The target was 4a-hydroxytetrahydrobiopterin dehydratase from Paramecium, possibly just one domain of it. The site combined a helical surface, a loop and a short strand, and the binder was a 113-residue nanobody. All structures and binding outcomes described here were computed, not measured.

Target sequence: MSIQNGNQLQYVSQLVQMSLNCLQILLFKLTFSMLHHFSKYRFTLNKVANLDSIKVFIKDLKDVASIVPSKLDETEVQLSLQIHALEKNWKINSKSLAKEYKFETFKQAFVFMNTVSHLADQMSHYPKWINVYNKLSVEITTQDVSGISVKDVLLAYLMESTYKDVKELNPEHVGEISKVSAPQLLQNWNANFTQYQEILKKNVHKL

Starting nanobody: QVQLQESGGGLVQAGGSLRLSCAASGNTDSIESLGWYRQAPGKEREFVAAIYTSGLTLYADSVKGRFTISRDNAKNTVYLQMNSLKPEDTAVYYCASIKRKYWGQGTQVTVSS

Predicted complex (target, then binder):
Amino acid sequence: MSIQNGNQLQYVSQLVQMSLNCLQILLFKLTFSMLHHFSKYRFTLNKVANLDSIKVFIKDLKDVASIVPSKLDETEVQLSLQIHALEKNWKINSKSLAKEYKFETFKQAFVFMNTVSHLADQMSHYPKWINVYNKLSVEITTQDVSGISVKDVLLAYLMESTYKDVKELNPEHVGEISKVSAPQLLQNWNANFTQYQEILKKNVHKL
Amino acid sequence: QVQLQESGGGLVQAGGSLRLSCAASGNTDSIESLGWYRQAPGKEREFVAAIYTSGLTLYADSVKGRFTISRDNAKNTVYLQMNSLKPEDTAVYYCASIKRKYWGQGTQVTVSS
């Protein structure tokens, strides 16, 4: 976007100088405005349409282990976080996703970690994390690809959803947890790509 | 103000099944996350299973693989499907908010050997 703007502006300025009447100038300005709008919208649509690598439907967390991971580029990571509403909460490092969690108590943090540990075991994909009292530093990466894969985004999604739930808990009321299941979270994960694409199609249709 | 109403308890033979229901009524804050707890005579009340607003489900070790919690949001109802029941599952089962602000009256489950 930024690199192409300088060349387009210079080109447009030259065309404006060639026009001698008000109607031609108005048509040129409208055409330029429409081209700029379509360019930004078309770029977004092309990225969504070409991002099959981030569109992964998951029926059961146990199936995640069998997915051969692919390294996501920076644009794919950013779009995947946006699709799953993680972009405001998760930081993109060069090879990892990172977040700092804060809890009201240590017990709340432990319930969170315990719940996430069951999810991570099911998908055979694990965070790097450090807990100090009520704080938890998290880093997620896919070593096989020396970078970020869809498995990292899925784990971040599950962690973020778990965090929202855990803040509602009285941890004294949660005993030993031996099994965790996330069927609705996976349904929502699968639906997010469809819903995002439908929103984009709806906006294109208005154009 | 939330009211929780359990149903579905009863007498069943070991190895049998029961399905408990918990219907929630009142303000919307009460419907977000619900759990099942149980108390056998002379024992402390213990956690059985929970379903969170996100749909995440949690289970105690004692019911692992035998019990399934689910939710019907349209009916504001949470279910506990209990399979392969054992005499040790005999207790009063309570539906409660995860924060324990609201409790149901309880329903008796008795598993005969």

Numbering ran sequentially along each chain, not by an antibody scheme. At the start, binder CDR2 paired with the target strand S178 to S181 and reached the helical D165, while CDR3 met target E168, L169 and H173. Each mutant was made from, and compared with, the best design so far, called the working design.

## Mutant 1: position 57

With T to I at position 57, the mutant was predicted to be a stronger binder than the starting design. This CDR2 residue kept its backbone pairing with target S181, but its side chain now packed against that serine instead of hydrogen bonding to it. Isoleucine is beta-branched like threonine, which probably suited the strand pairing. The edit was carried forward.

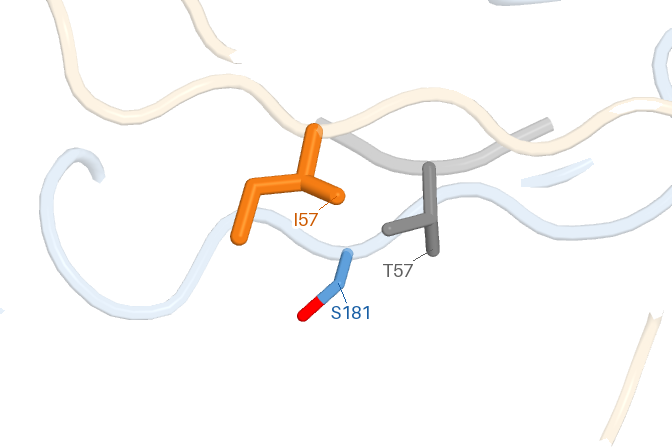
T to I at position 57 beside target S181, with the old side chain gray, the new one orange and the target blue. Each close-up shows one of several predicted models, with close polar atoms joined by dashes; the text follows the consensus of the predictions, so the two can differ.

## Mutant 2: positions 53 and 58

After T to W at position 53 and L to Y at position 58, both in CDR2, modelled binding moved downward. W53 only grazed target D165. L58 had rested on target V180; Y58 also reached I177 and hydrogen bonded to T115, and the binder shifted. The ring may have been hard to accommodate, though neither edit was isolated here.

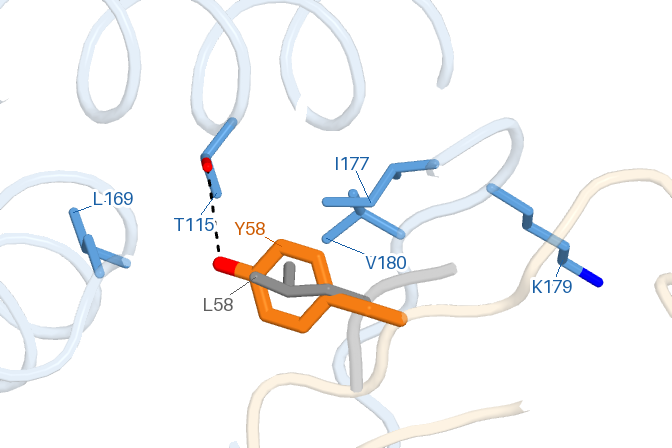
L to Y at position 58 among target T115, L169, I177, K179 and V180.

## Mutant 3: positions 55 and 59

The mutant with G to R at position 55 and Y to K at position 59 was expected to bind far worse. In CDR2, G55 had skimmed target S181 to Q184, and Y59 had lain against target K179. The mutant could not be placed reliably, so crowding at 55 and repulsion between the lysines were only possible explanations.

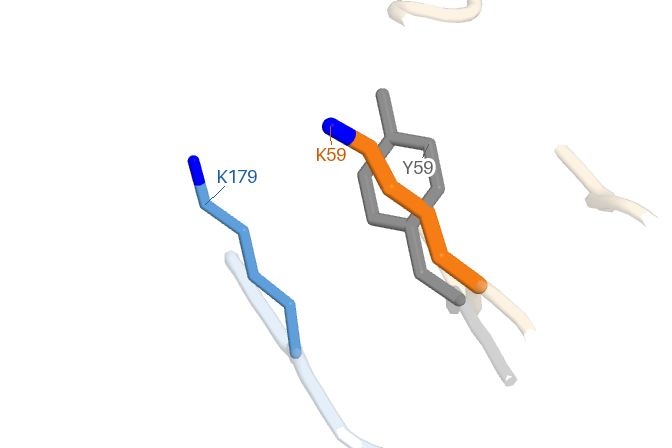
Y to K at position 59 with target K179.

## Mutant 4: positions 52 and 53

Introducing Y to H at position 52 and T to K at position 53 sharply lowered predicted binding. Y52 had leaned on target D165, while T53 had no consistent partner. No dependable arrangement of the complex emerged, so contacts could not explain the loss.

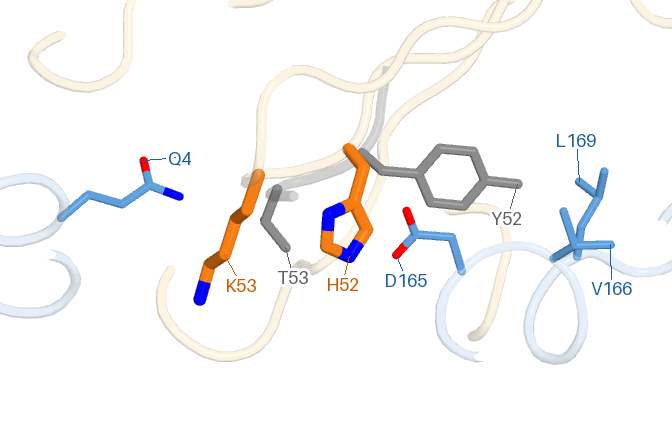
Y to H at position 52 and T to K at position 53, laid onto the working design's pose, with target Q4, D165, V166 and L169.

## Mutant 5: position 98

After I to L at position 98, the computed affinity was higher. This CDR3 residue had touched target E168 and L169. In a shifted pose, leucine packed against L169 and H173, and its backbone hydrogen bonded to target N170 and H173. Moving the side-chain branch outward may have let the backbone approach the loop. L98 was kept.

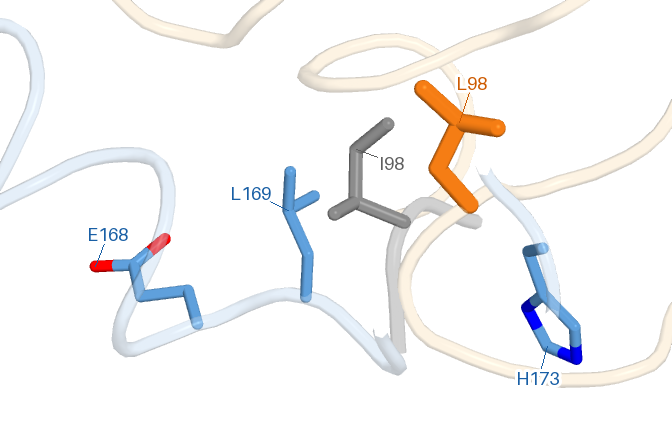
I to L at position 98 with target E168, L169 and H173.

## Mutant 6: positions 52 and 59

Y to F at position 52 with Y to E at position 59 gave a stronger predicted binder than the working design. The pose shifted, and F52 added target E168 to its contacts with D165 and L169. E59 retained tyrosine's backbone bonds to target S178 and K179 and its packing against K179. The opposite charges may have helped, although no salt bridge appeared. Both edits were carried forward, their contributions unresolved.

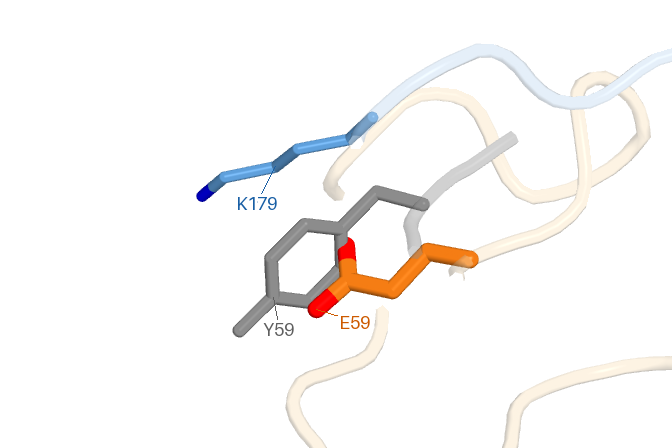
Y to E at position 59 beside target K179.

## Mutant 7: positions 54 and 98

Following S to H at position 54 and L to F at position 98, modelled binding fell steeply. In CDR2, H54 still hydrogen bonded to target D165 and spread onto S161 and K164. F98 touched target H173 in place of E168 and L169. Either larger side chain could have forced the accompanying shift in pose.

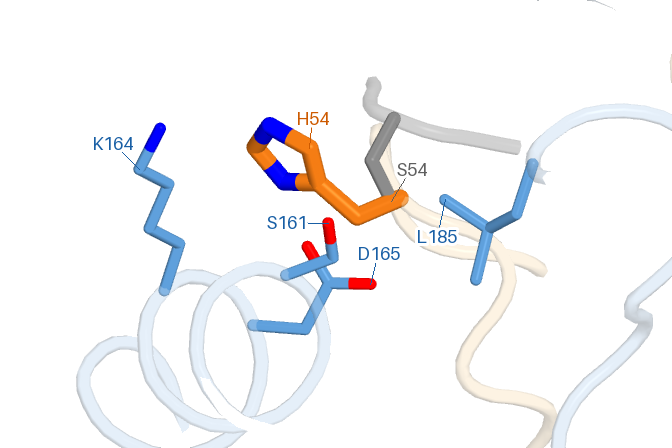
S to H at position 54 with target S161, K164, D165 and L185.

## Mutant 8: positions 55 and 59

With G to S at position 55 and E to V at position 59, the nanobody was expected to bind much worse. S55 pressed on target Q184, which glycine had only brushed. V59 preserved the strand pairing but lost the packing against target K179, along with the complementary charge. Either change could have been costly.

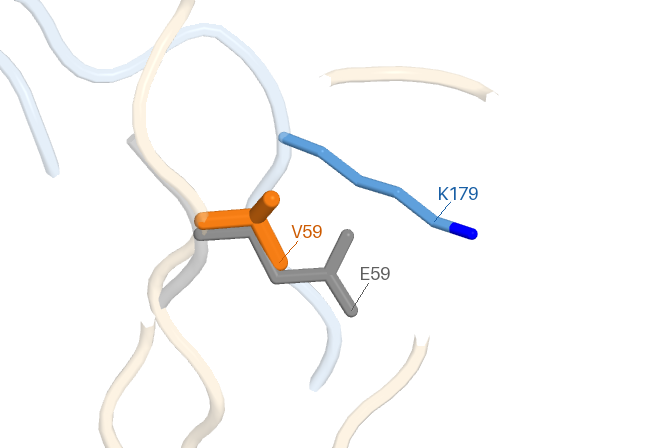
E to V at position 59 beside target K179.

## Mutant 9: position 54

Introducing S to E at position 54 lowered predicted binding. Serine's side chain had hydrogen bonded to target D165. Glutamate lay against target K164 and D165 but bonded to D165 only through its backbone. A longer, acidic side chain was probably a poor neighbor for the aspartate.

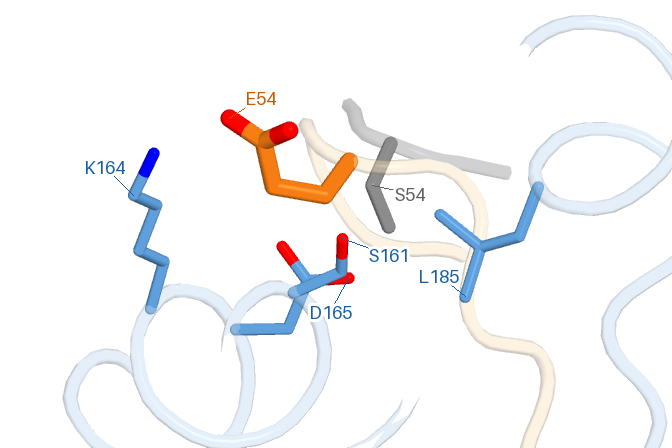
S to E at position 54 with target S161, K164, D165 and L185.

## Mutant 10: position 53

After T to R at position 53, the computed affinity was about the same. Neither residue held a lasting contact with the target, which probably explained the tolerance. The working design retained threonine.

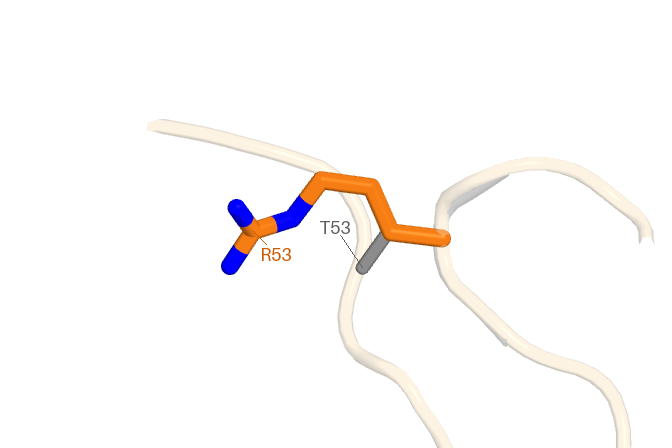
T to R at position 53, with no target residue near enough to draw.

## Mutant 11: position 55

G to Y at position 55 made a far weaker predicted binder than the working design. Tyrosine packed against target Q184, where glycine had made only light contact, and binder L56 lost its hold on target L185. There seemed to be little room for a side chain here.

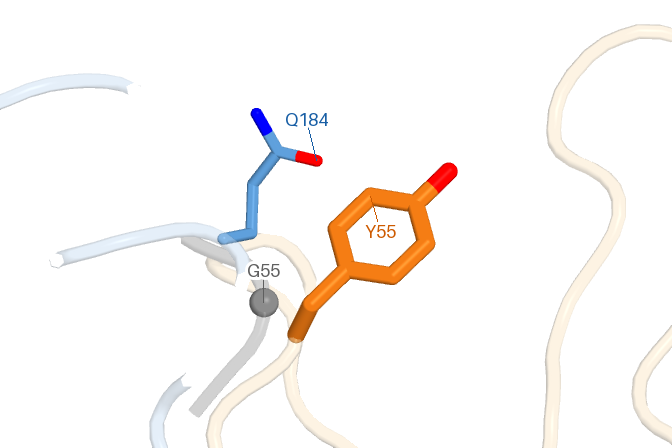
G to Y at position 55 beside target Q184.

## Mutant 12: positions 57 and 58

With I to H at position 57 and L to F at position 58, modelled binding moved sharply downward. H57 kept the backbone bond to target S181 and packed against S181 and P183. F58 met target I177 but gave up leucine's contacts with T115 and V180. A poorly fitting ring at 58 was plausible, though histidine may have contributed.

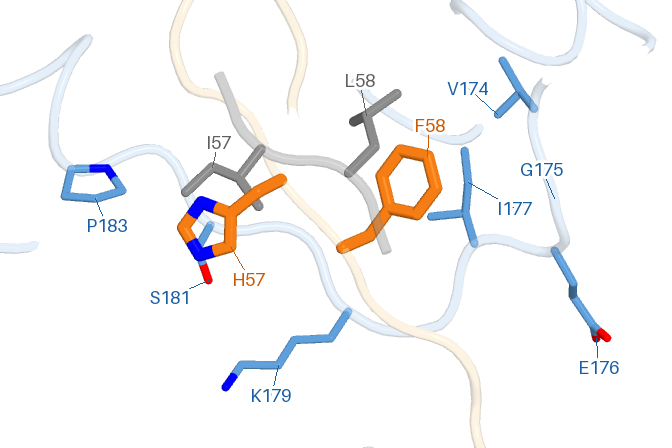
I to H at position 57 and L to F at position 58, with target residues including I177, K179, S181 and P183.

## Mutant 13: position 58

The mutant carrying only L to Y at position 58 was predicted to bind far worse. Tyrosine kept the contacts with target T115 and V180 and added I177, but binder framework residues R45 and F47 lost their backbone hydrogen bonds to target H173. The extra bulk apparently disturbed the neighboring interface.

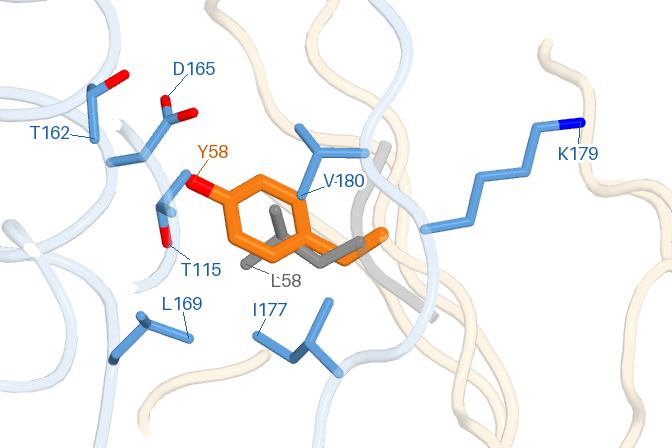
L to Y at position 58 amid target residues including T115, I177 and V180.

## Mutant 14: position 33

Introducing S to R at position 33, in CDR1, greatly lowered predicted binding. A hydrogen bond to target E168 became a salt bridge, while binder R45 and F47 again lost their bonds to target H173. The new charge pair may not have repaid the cost of fitting in a long side chain.

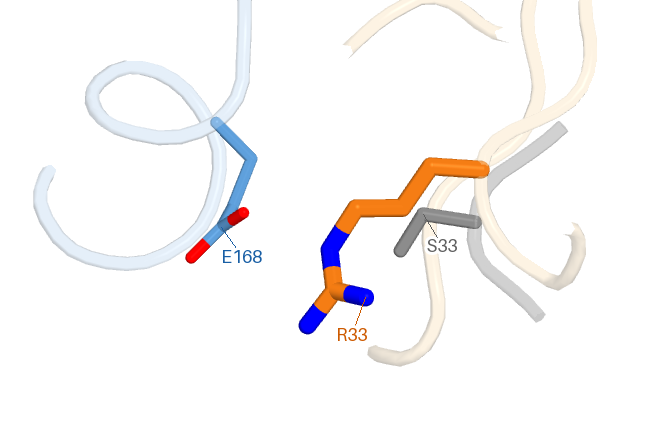
S to R at position 33 beside target E168.

## Mutant 15: positions 52 and 100

After F to L at position 52 and R to G at position 100, the computed affinity was higher. L52 stayed on target D165 and L169 but released E168. In CDR3, R100 had lacked a steady partner, and glycine just brushed target H173. Binder Y37 and S54 regained hydrogen bonds to target H173 and D165, respectively, although others were lost. Less bulk may have eased the fit, but neither edit was tested alone. Both were kept.

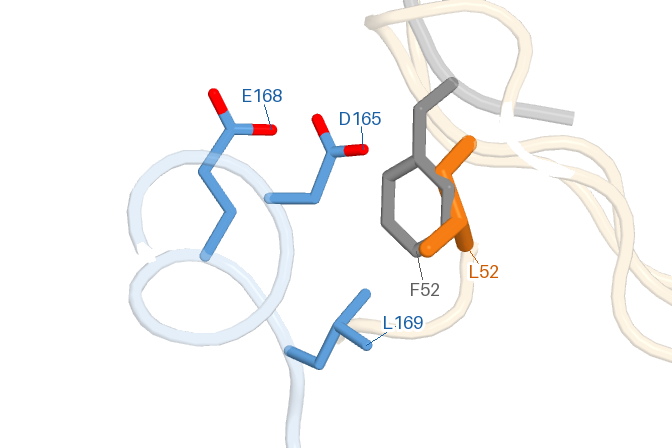
F to L at position 52 with target D165, E168 and L169.

## Mutant 16: positions 54 and 100

With S to Y at position 54 and G to Q at position 100, the mutant was predicted to be much the weaker binder. Y54 reached target S161 and K164 but lost serine's side-chain bond to D165 and its contact with L185. Q100 found no stable partner. The pose shifted, as it had with H54, suggesting crowding at 54 without excluding an effect from 100.

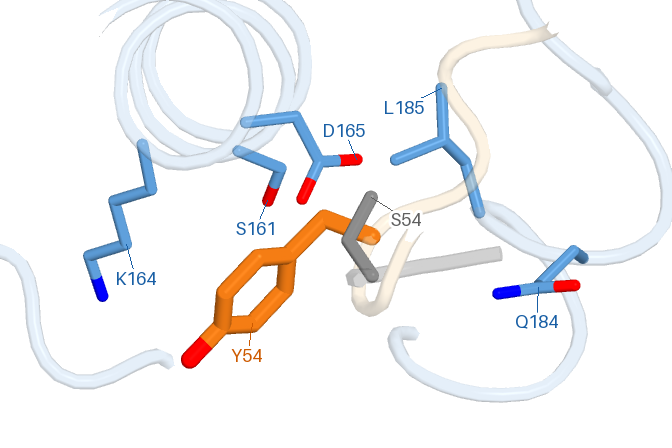
S to Y at position 54 with target S161, K164, D165, Q184 and L185.

## The final design

Mutant 15 was the best overall, with far better predicted binding than the start and a confidently modelled interface. It carried L52, I57, E59, L98 and G100.

Final sequence: QVQLQESGGGLVQAGGSLRLSCAASGNTDSIESLGWYRQAPGKEREFVAAILTSGLILEADSVKGRFTISRDNAKNTVYLQMNSLKPEDTAVYYCASLKGKYWGQGTQVTVSS

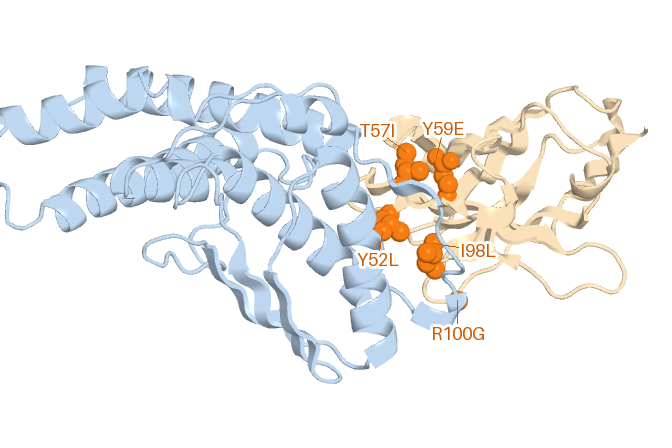
The final complex, with the target pale blue, the binder pale orange and side chains that differ from the start as orange spheres.

## What the predictions favored

The predictions favored an interface built on CDR2, with binder positions 57 and 59 paired by their backbones to the target strand S178 to S181. Isoleucine suited 57, and glutamate at 59, beside target K179, belonged to a favorable pair of edits. Leucines supplied much of the packing: binder 52 and 98 on target L169, 56 on L119 and L185, and 58 on I177 and V180. Binder framework Y37 and F47 held the target loop at H173 and G175.

Small residues were preferred at binder 54 and 55: serine to hydrogen bond with target D165, and glycine beside target Q184. The predictions argued against enlarging either, against aromatic rings at 58 and against arginine at 33, even where the larger side chain made new contacts.